A phenylalanine on one of the target's helices lies at the heart of this site, with leucines nearby and charged side chains around the edges. The target is Rpo11, a subunit of archaeal DNA-directed RNA polymerase, and the binder is a nanobody. All structures here are computer models, and all effects on binding are predicted from them rather than measured.

Target sequence: MEIETKKNEKDYLEIEIKGEDVGFAQALKELLFEDKDVEFAACRMDHPQAANPVLIIRTKKGSPMFALKNALKKLRKEAADFKDELKAAKKPKK

Starting nanobody: QVQLQESGGGLVQAGGSLRLSCAASGNTRSTLLMGWYRQAPGKEREFVAAILGSTLTDYADSVKGRFTISRDNAKNTVYLQMNSLKPEDTAVYYCASGGGKYWGQGTQVTVSS

This is the structural model for those sequences.
């Protein structure tokens, strides 16, 4: 996965996500909606069959880049927990 | 809610290949992270492979270089291409998503020597 910045302003970020399809961008958008500092998140395809997805983030507070990094960190933690949950299948869950 | 259906298991000779499929239904967020686990008789379940999105993959050391996980997001289906199969790969293979919250029923893979 490779990220290319199309616009980067104090409260507005627009990025192109290379090597992933719109499903990945939609998942990031859903994670961003959980962030209280995010005012708006959307994803679009400039060409339905040929373009990389574009993710758009506007924040009420703080940097959109920071909000994006936090969403990506959450995904990475989920992947780590997924692998570790199997290794620790006997571990109590509460 | 996510539903997972595995297919593609069977009997194969050592050195052979199989491709497992896991069709998922559910929201994009819950199926973004999917993977395969296996459990041989008398053994604990073990991680086989996982994919996050379309390109971010991870493998157990015992299968690295022989197994390839991939995804077709249009079909919301994850595949496990298993090459150079060994008798020790014999197990029930389970598809899972949502951090392990959702599991399929499993598909039997048997590799004869």
């Amino acid at each position: 996965m490779e990220i290319e910045t199309k616009k980067n302003e104090k409260d507005y970020l627009e990025i192109e996500i290379k090597g992933e399809d719109v499903g990945f961008a939609q998942a990031l958008k859903e994670l961003l909606f959980e962030d209280k500092d995010v005012e708006f998140a959307a994803c679009r395809m400039d060409h339905p069959q040929a373009a990389n997805p574009v993710l758009i983030i506007r924040t009420k507070k703080g940097s959109p880049m920071f909000a994006l990094k936090n969403a990506l960190k959450k995904l990475r933690k989920e992947a780590a927990d997924f692998k570790d949950e199997l290794k620790a299948a006997k571990k109590p869950k509460k | 809610q996510v539903q997972l259906q595995e297919s593609g298991g069977g009997l194969v000779q050592a050195g052979g290949s199989l491709r497992l499929s896991c069709a998922a239904s559910g929201n994009t967020r819950s199926t973004l992270l999917m993977g395969w686990y296996r459990q041989a008789p008398g053994k604990e379940r073990e991680f086989v492979a996982a994919i996050l999105g379309s390109t971010l993959t991870d493998y157990a050391d015992s299968v690295k270089g022989r197994f390839t996980i991939s995804r077709d997001n249009a079909k919301n289906t994850v595949y496990l291409q298993m090459n150079s199969l060994k008798p020790e790969d014999t197990a029930v293979y389970y598809c899972a998503s949502g951090g392990g919250k959702y599991w399929g029923q499993g598909t039997q893979v048997t590799v004869s020597s």

Residues are numbered sequentially along each chain, not by an antibody convention. At the outset, the binder's Leu33, Tyr37, Ala50 and Ala96 gather around that phenylalanine, the target's Phe82. Each trial edits the best design so far, called the reference, and is compared with it.

## Trial 1: G53A and A96V

The binder's Gly53, in CDR2, grazes the target's Glu20 and Phe24, while Ala96, in CDR3, rests on Phe82. With both enlarged, the design ranks worse and has no reliable pose. Crowding is plausible, but either edit could be responsible.

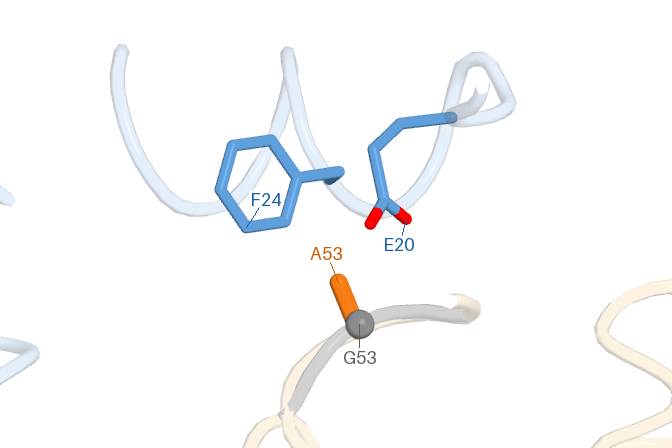
G53A laid onto the earlier pose near Glu20 and Phe24, with the old side chain gray, the new one orange and target residues blue. Dashes in these pictures mark polar contacts in a single prediction; the text follows the consensus of the predictions, so the two can differ.

## Trial 2: R29N

Arg29, in the binder's CDR1, lies against the target's Leu31 and forms a salt bridge with Glu78. Asparagine scores far below the reference. No dependable pose emerges, though a short, neutral amide would presumably lack both the reach and the charge for that bridge.

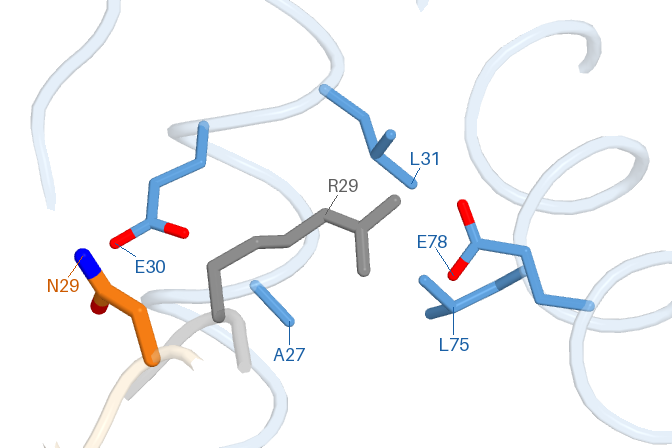
R29N near the target's Leu31 and Glu78.

## Trial 3: S54G

The binder's Ser54 hydrogen-bonds to the target's Glu20, partly through its backbone. The predicted effect of glycine is negative, and the binding geometry becomes uncertain. Removing the side chain may cost contact and loosen the loop.

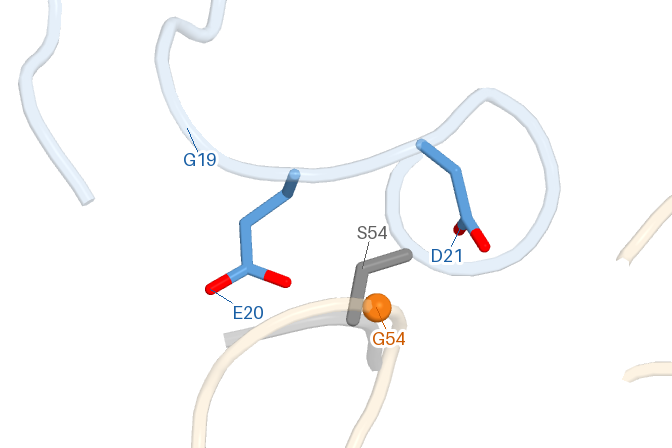
S54G beside the target's Gly19, Glu20 and Asp21.

## Trial 4: R29Y

Tyrosine replaces the binder's Arg29, the partner of the target's Leu31 and Glu78. This is predicted to destabilize the complex greatly. The variant cannot be placed with confidence, but the result suggests that bulk is no substitute for arginine's flexible, charged side chain.

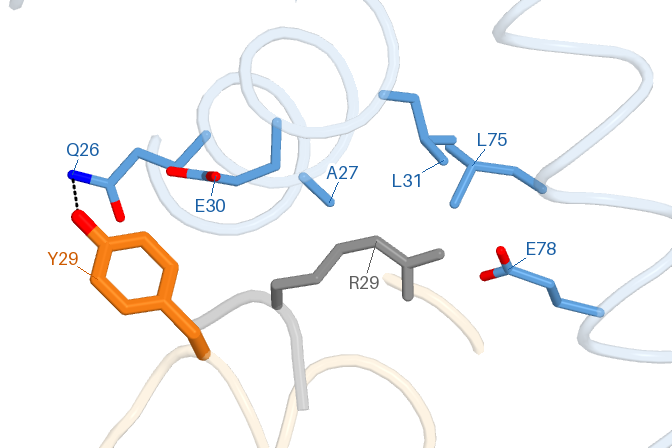
R29Y with the target's Glu30, Leu31 and Glu78.

## Trial 5: L33G

Leu33, in the binder's CDR1, nestles against the target's Glu78, Ala79 and Phe82. Glycine ranks far worse and yields no trustworthy pose. Deleting the side chain probably leaves a gap in the middle of the interface.

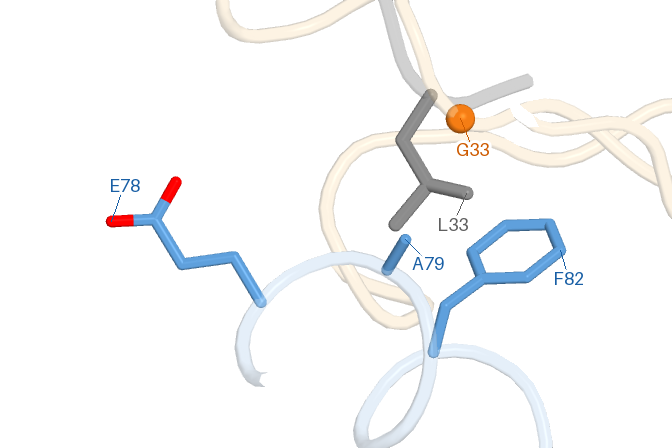
L33G facing the target's Glu78, Ala79 and Phe82.

## Trial 6: G100L

Gly100, in the binder's CDR3, only brushes the target's Phe82. Leucine here is expected to enhance affinity, and the variant becomes the reference.

The new side chain lies on the target's Glu85 and Leu86, probably covering nonpolar surface that glycine leaves open. Elsewhere, the binder's Arg29 shifts from Leu31 to Ala27, Thr55 picks up Met1 and Gly19, and Leu32 loses Ala27 and Leu75.

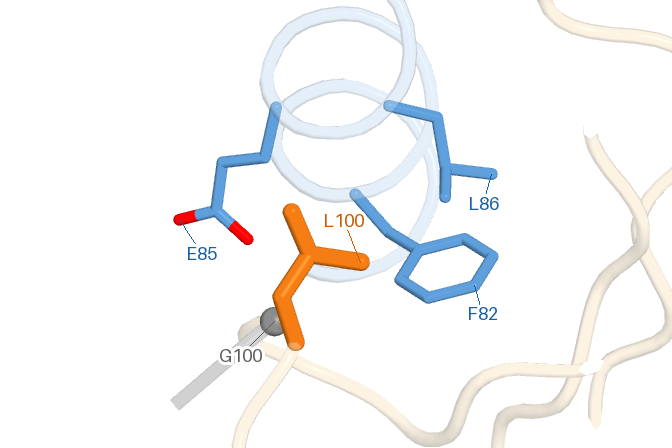
G100L by the target's Phe82, Glu85 and Leu86.

## Trial 7: S54I and A96P

The binder's Ser54 now holds the target's Glu20 by a backbone hydrogen bond, and Ala96 still sits on Phe82. The double variant scores above the reference, so both edits are carried forward.

Ile54 retains the hydrogen bond and adds packing against Glu20 and Asp21. Pro96 keeps the Phe82 contact and may stiffen the base of CDR3. Their separate contributions are unknown.

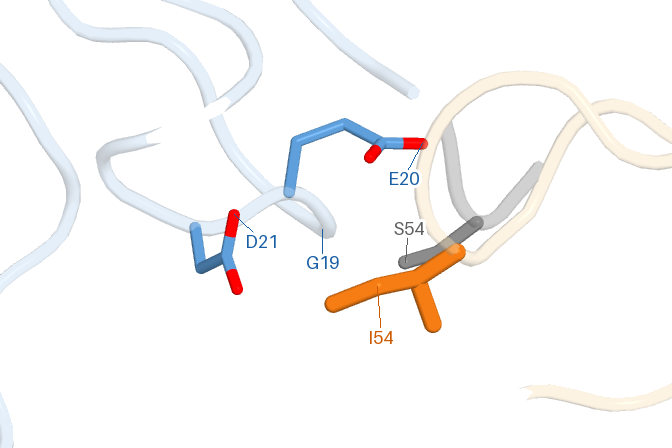
S54I alongside the target's Gly19, Glu20 and Asp21.

## Trial 8: G53Y and I54R

The binder's Gly53 skims the target's Glu20 and Phe24, while Ile54 bonds to Glu20 and leans on it and Asp21. Together the edits are predicted to destabilize the complex severely, leaving no credible pose. Arginine might seem suited to these acidic neighbors, but any benefit could be masked by a tyrosine that does not fit.

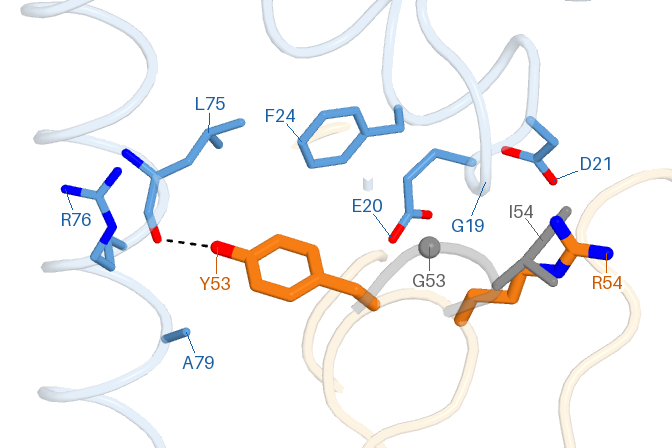
G53Y and I54R near the target's Glu20, Asp21 and Phe24.

## Trial 9: L33V

Valine shortens the binder's Leu33, which touches the target's Glu78, Ala79 and Phe82. The design scores far below the reference.

Val33 meets the same residues, while the binder's Leu32 regains Leu75 and Leu56 loses Phe24. These contacts hardly explain so large a drop. As with glycine, a smaller side chain may fill the space poorly.

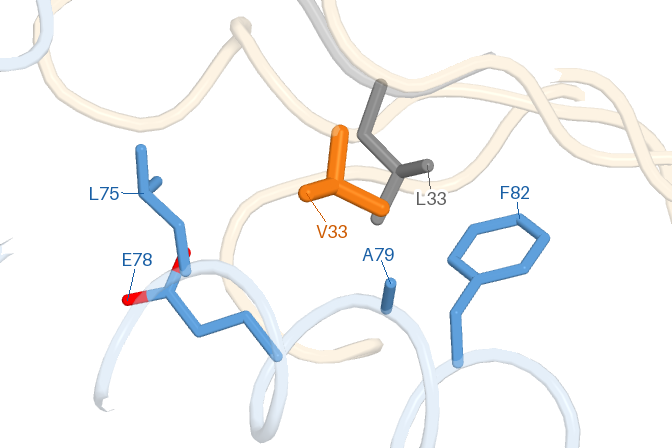
L33V against the target's Glu78, Ala79 and Phe82.

## Trial 10: R29K and L100Q

In the reference, the binder's Arg29 touches the target's Ala27 and Glu30 and pairs with Glu78, while Leu100 lies on Phe82 and Glu85. The two edits are expected to reduce affinity.

Lys29 forms a salt bridge with Glu30 instead, Gln100 finds no lasting partner, and the binder's Phe47 loses Phe82. Either the altered charge pairing or the lost nonpolar packing could be the cause.

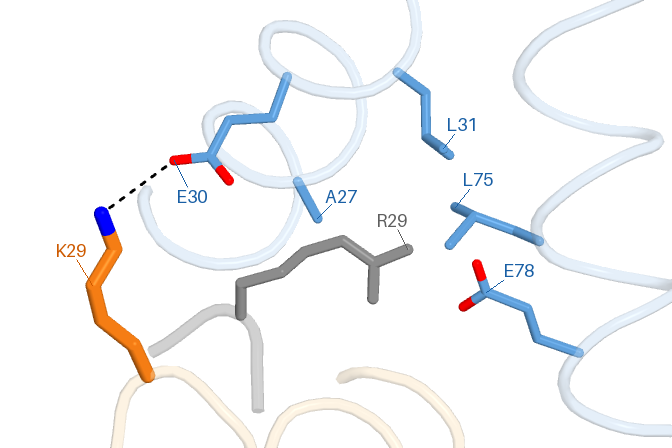
R29K near the target's Ala27, Glu30 and Glu78.

## Trial 11: L56W and L100F

Leu56, in the binder's CDR2, touches only the target's Phe24, and Leu100 contacts Phe82 and Glu85. Replacing both with aromatic residues is predicted to stabilize the complex, making this the new reference.

Trp56 spreads across the target's Met1, Phe24, Leu72, Leu75 and Arg76, a largely nonpolar patch suited to a broad indole ring. Phe100 covers Glu85, Leu86 and Pro92. The binder's Arg29 adds a salt bridge to Glu30, Arg45 bonds to the Glu85 backbone and Phe47 gains Leu86, although Tyr37 and Phe47 lose contacts with Phe82. Wider packing probably helps, but neither edit can claim the gain alone.

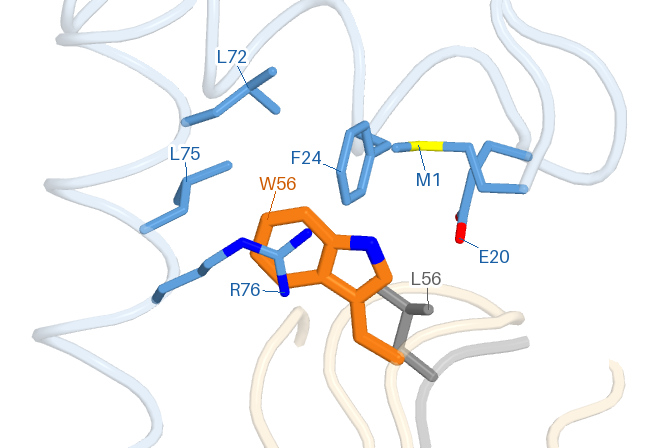
L56W among the target's Met1, Phe24, Leu72, Leu75 and Arg76.

## Trial 12: R29G and S97E

The binder's Arg29 now bridges the target's Glu30 and Glu78 and touches Ala27, whereas Ser97 is only on the fringe of Phe82. This pair ranks worse.

Gly29 has no persistent contact, and Glu97 remains marginal. Among other shifts, the binder's Leu33 loses Glu78. The missing salt bridges are a likely cost, though added negative charge near an acidic surface may also count.

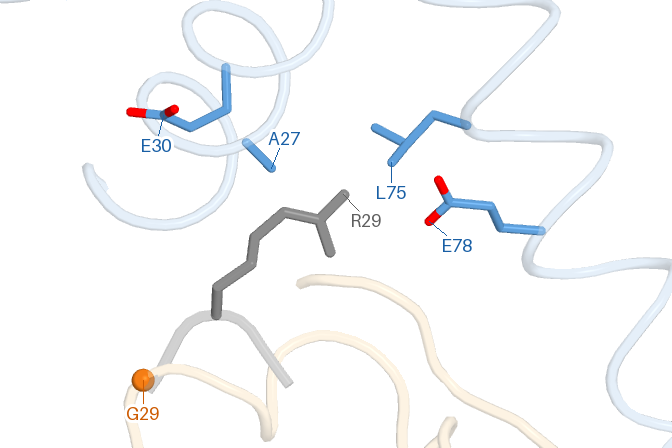
R29G with the target's Ala27, Glu30 and Glu78.

## Trial 13: R29N and L52I

Asparagine again replaces the binder's Arg29, with its contacts to the target's Ala27, Glu30 and Glu78, and isoleucine replaces Leu52, which rests on Phe24 and Leu75. The predicted effect is strongly negative.

Asn29 holds nothing steadily, while Ile52 keeps Phe24 and trades Leu75 for Ala79. Since R29N alone ranked far worse earlier, this says little about isoleucine.

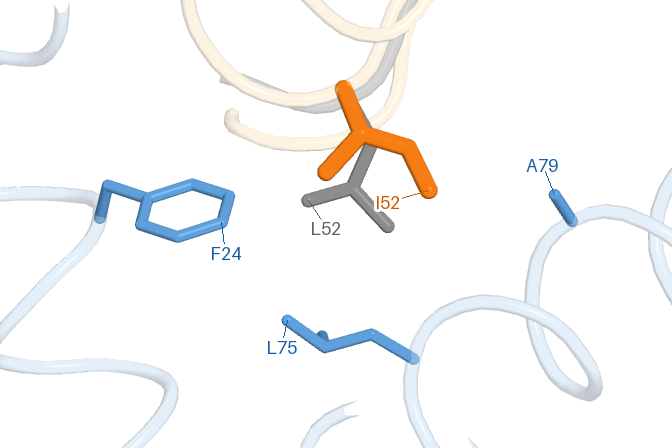
L52I beside the target's Phe24, Leu75 and Ala79.

## Trial 14: L32K and W56L

The binder's Leu32 and Trp56 both touch the target's Phe24, with Trp56 extending over Met1, Leu72, Leu75 and Arg76. The variant ranks far worse and has no convincing pose. Leucine at 56 served in earlier references, so a charge next to Phe24 may be adding to the cost of the lost ring.

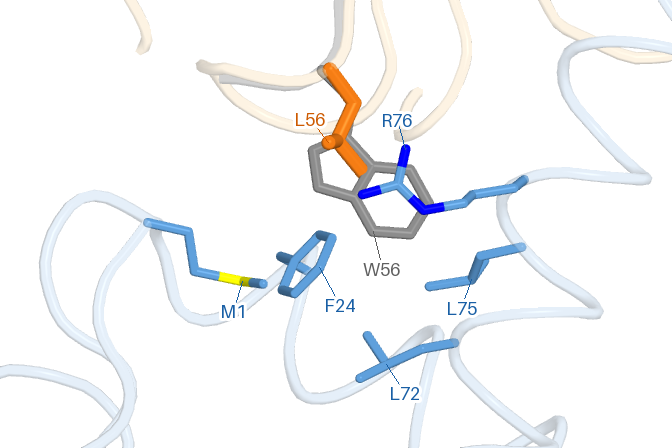
W56L near the target's Met1, Phe24, Leu72, Leu75 and Arg76.

## Trial 15: W56K

Lysine takes the place of the binder's Trp56 on the patch around the target's Phe24 and Leu75. This is expected to reduce affinity sharply. The pose is unresolved, but a slender, charged chain seems a poor cover for a nonpolar surface bordered by Arg76.

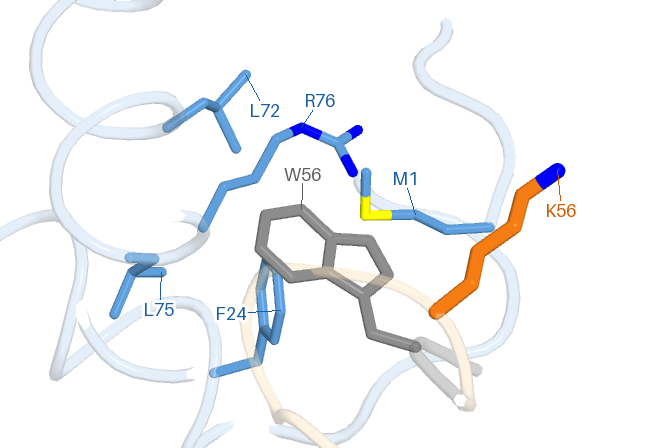
W56K laid onto the earlier pose by the target's Phe24, Leu72, Leu75 and Arg76.

## Trial 16: G35D and G99N

The binder's Gly35 and Gly99 both make glancing contact with the target's Phe82, and Gly99 also with Glu85. The design scores far below the reference, with no well-defined pose. Polar side chains may crowd the aromatic ring, or the binder's backbone may need glycine at one of these positions.

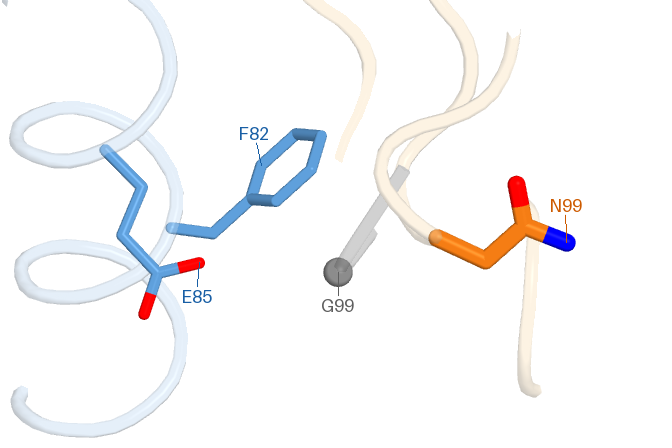
G99N next to the target's Phe82 and Glu85.

## Trial 17: L32M and D58N

The binder's Leu32 lies on the target's Phe24, and Asp58 forms a salt bridge with Lys83. Changing both is predicted to destabilize the complex considerably.

Met32 keeps Phe24 and adds Gly23, but neutral Asn58 scarcely reaches Lys83. Among wider changes, the binder's Arg29 loses its bridge to Glu30 and Leu52 leaves Phe24. Weaker charge pairing is a plausible cause, though neither edit is tested alone.

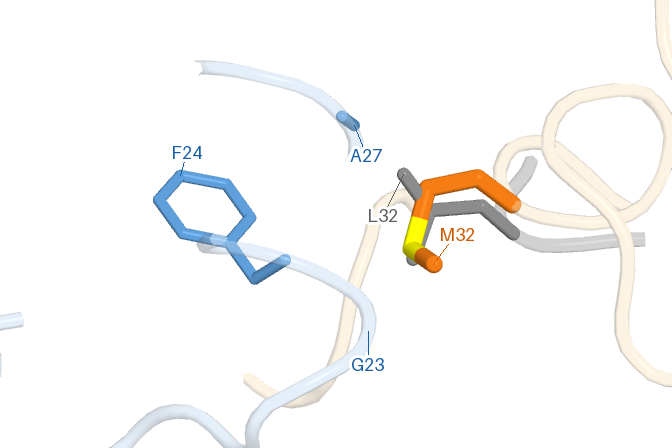
L32M with the target's Gly23, Phe24 and Ala27.

## Trial 18: G53R

Arginine replaces the binder's Gly53, which lightly touches the target's Glu20 and Phe24. The predicted effect is strongly negative, and no firm pose is found. Alanine and tyrosine here also belonged to lower-ranked designs, so this position probably lacks room for a side chain or needs glycine's backbone freedom.

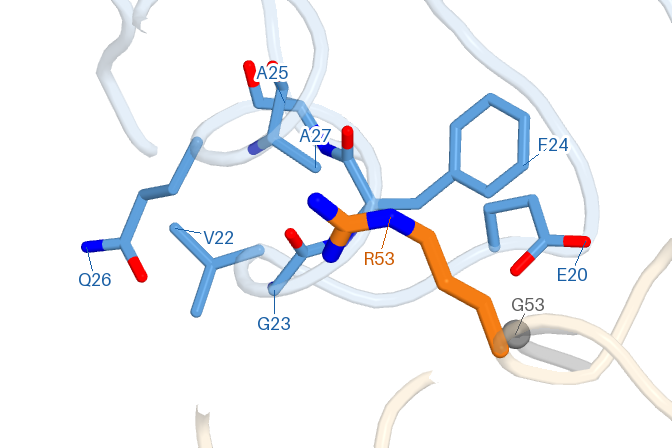
G53R laid onto the earlier pose near the target's Glu20, Gly23 and Phe24.

## What the predictions favor

The best design is the reference from trial 11, which carries S54I, L56W, A96P and G100F relative to the start. It ranks far better than the starting nanobody, and its modelled interface is moderately confident.

Final nanobody: QVQLQESGGGLVQAGGSLRLSCAASGNTRSTLLMGWYRQAPGKEREFVAAILGITWTDYADSVKGRFTISRDNAKNTVYLQMNSLKPEDTAVYYCPSGGFKYWGQGTQVTVSS

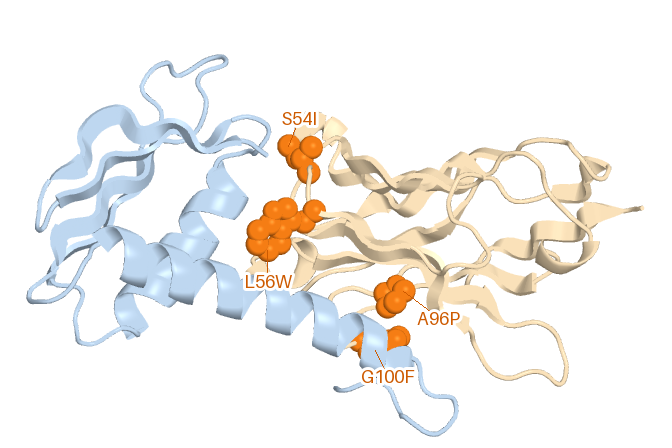
The final complex, with the target pale blue, the binder pale orange and side chains that differ from the start as orange spheres.

The predictions favor close nonpolar packing around the target's Phe82, supplied by the binder's Leu33, Ala50 and Pro96. They favor broad aromatic side chains on either side, as a pair: Trp56 on the patch around Phe24 and Leu75, supported by Leu32 and Leu52, and Phe100 on Glu85, Leu86 and Pro92.

At the edges, the favored design offers complementary polar groups. The binder's Arg29 pairs with the target's Glu30 and Glu78, Asp58 pairs with Lys83, and Ile54 and Thr55 both pack against and hydrogen-bond to Glu20.

The clearest things to avoid in the binder are shrinking Leu33, replacing Arg29, putting lysine at 56 and adding a large side chain at Gly53. On the weaker evidence of paired edits, the predictions also favor keeping Gly35, Gly99 and the charge of Asp58, and leaving positions 32 and 100 nonpolar.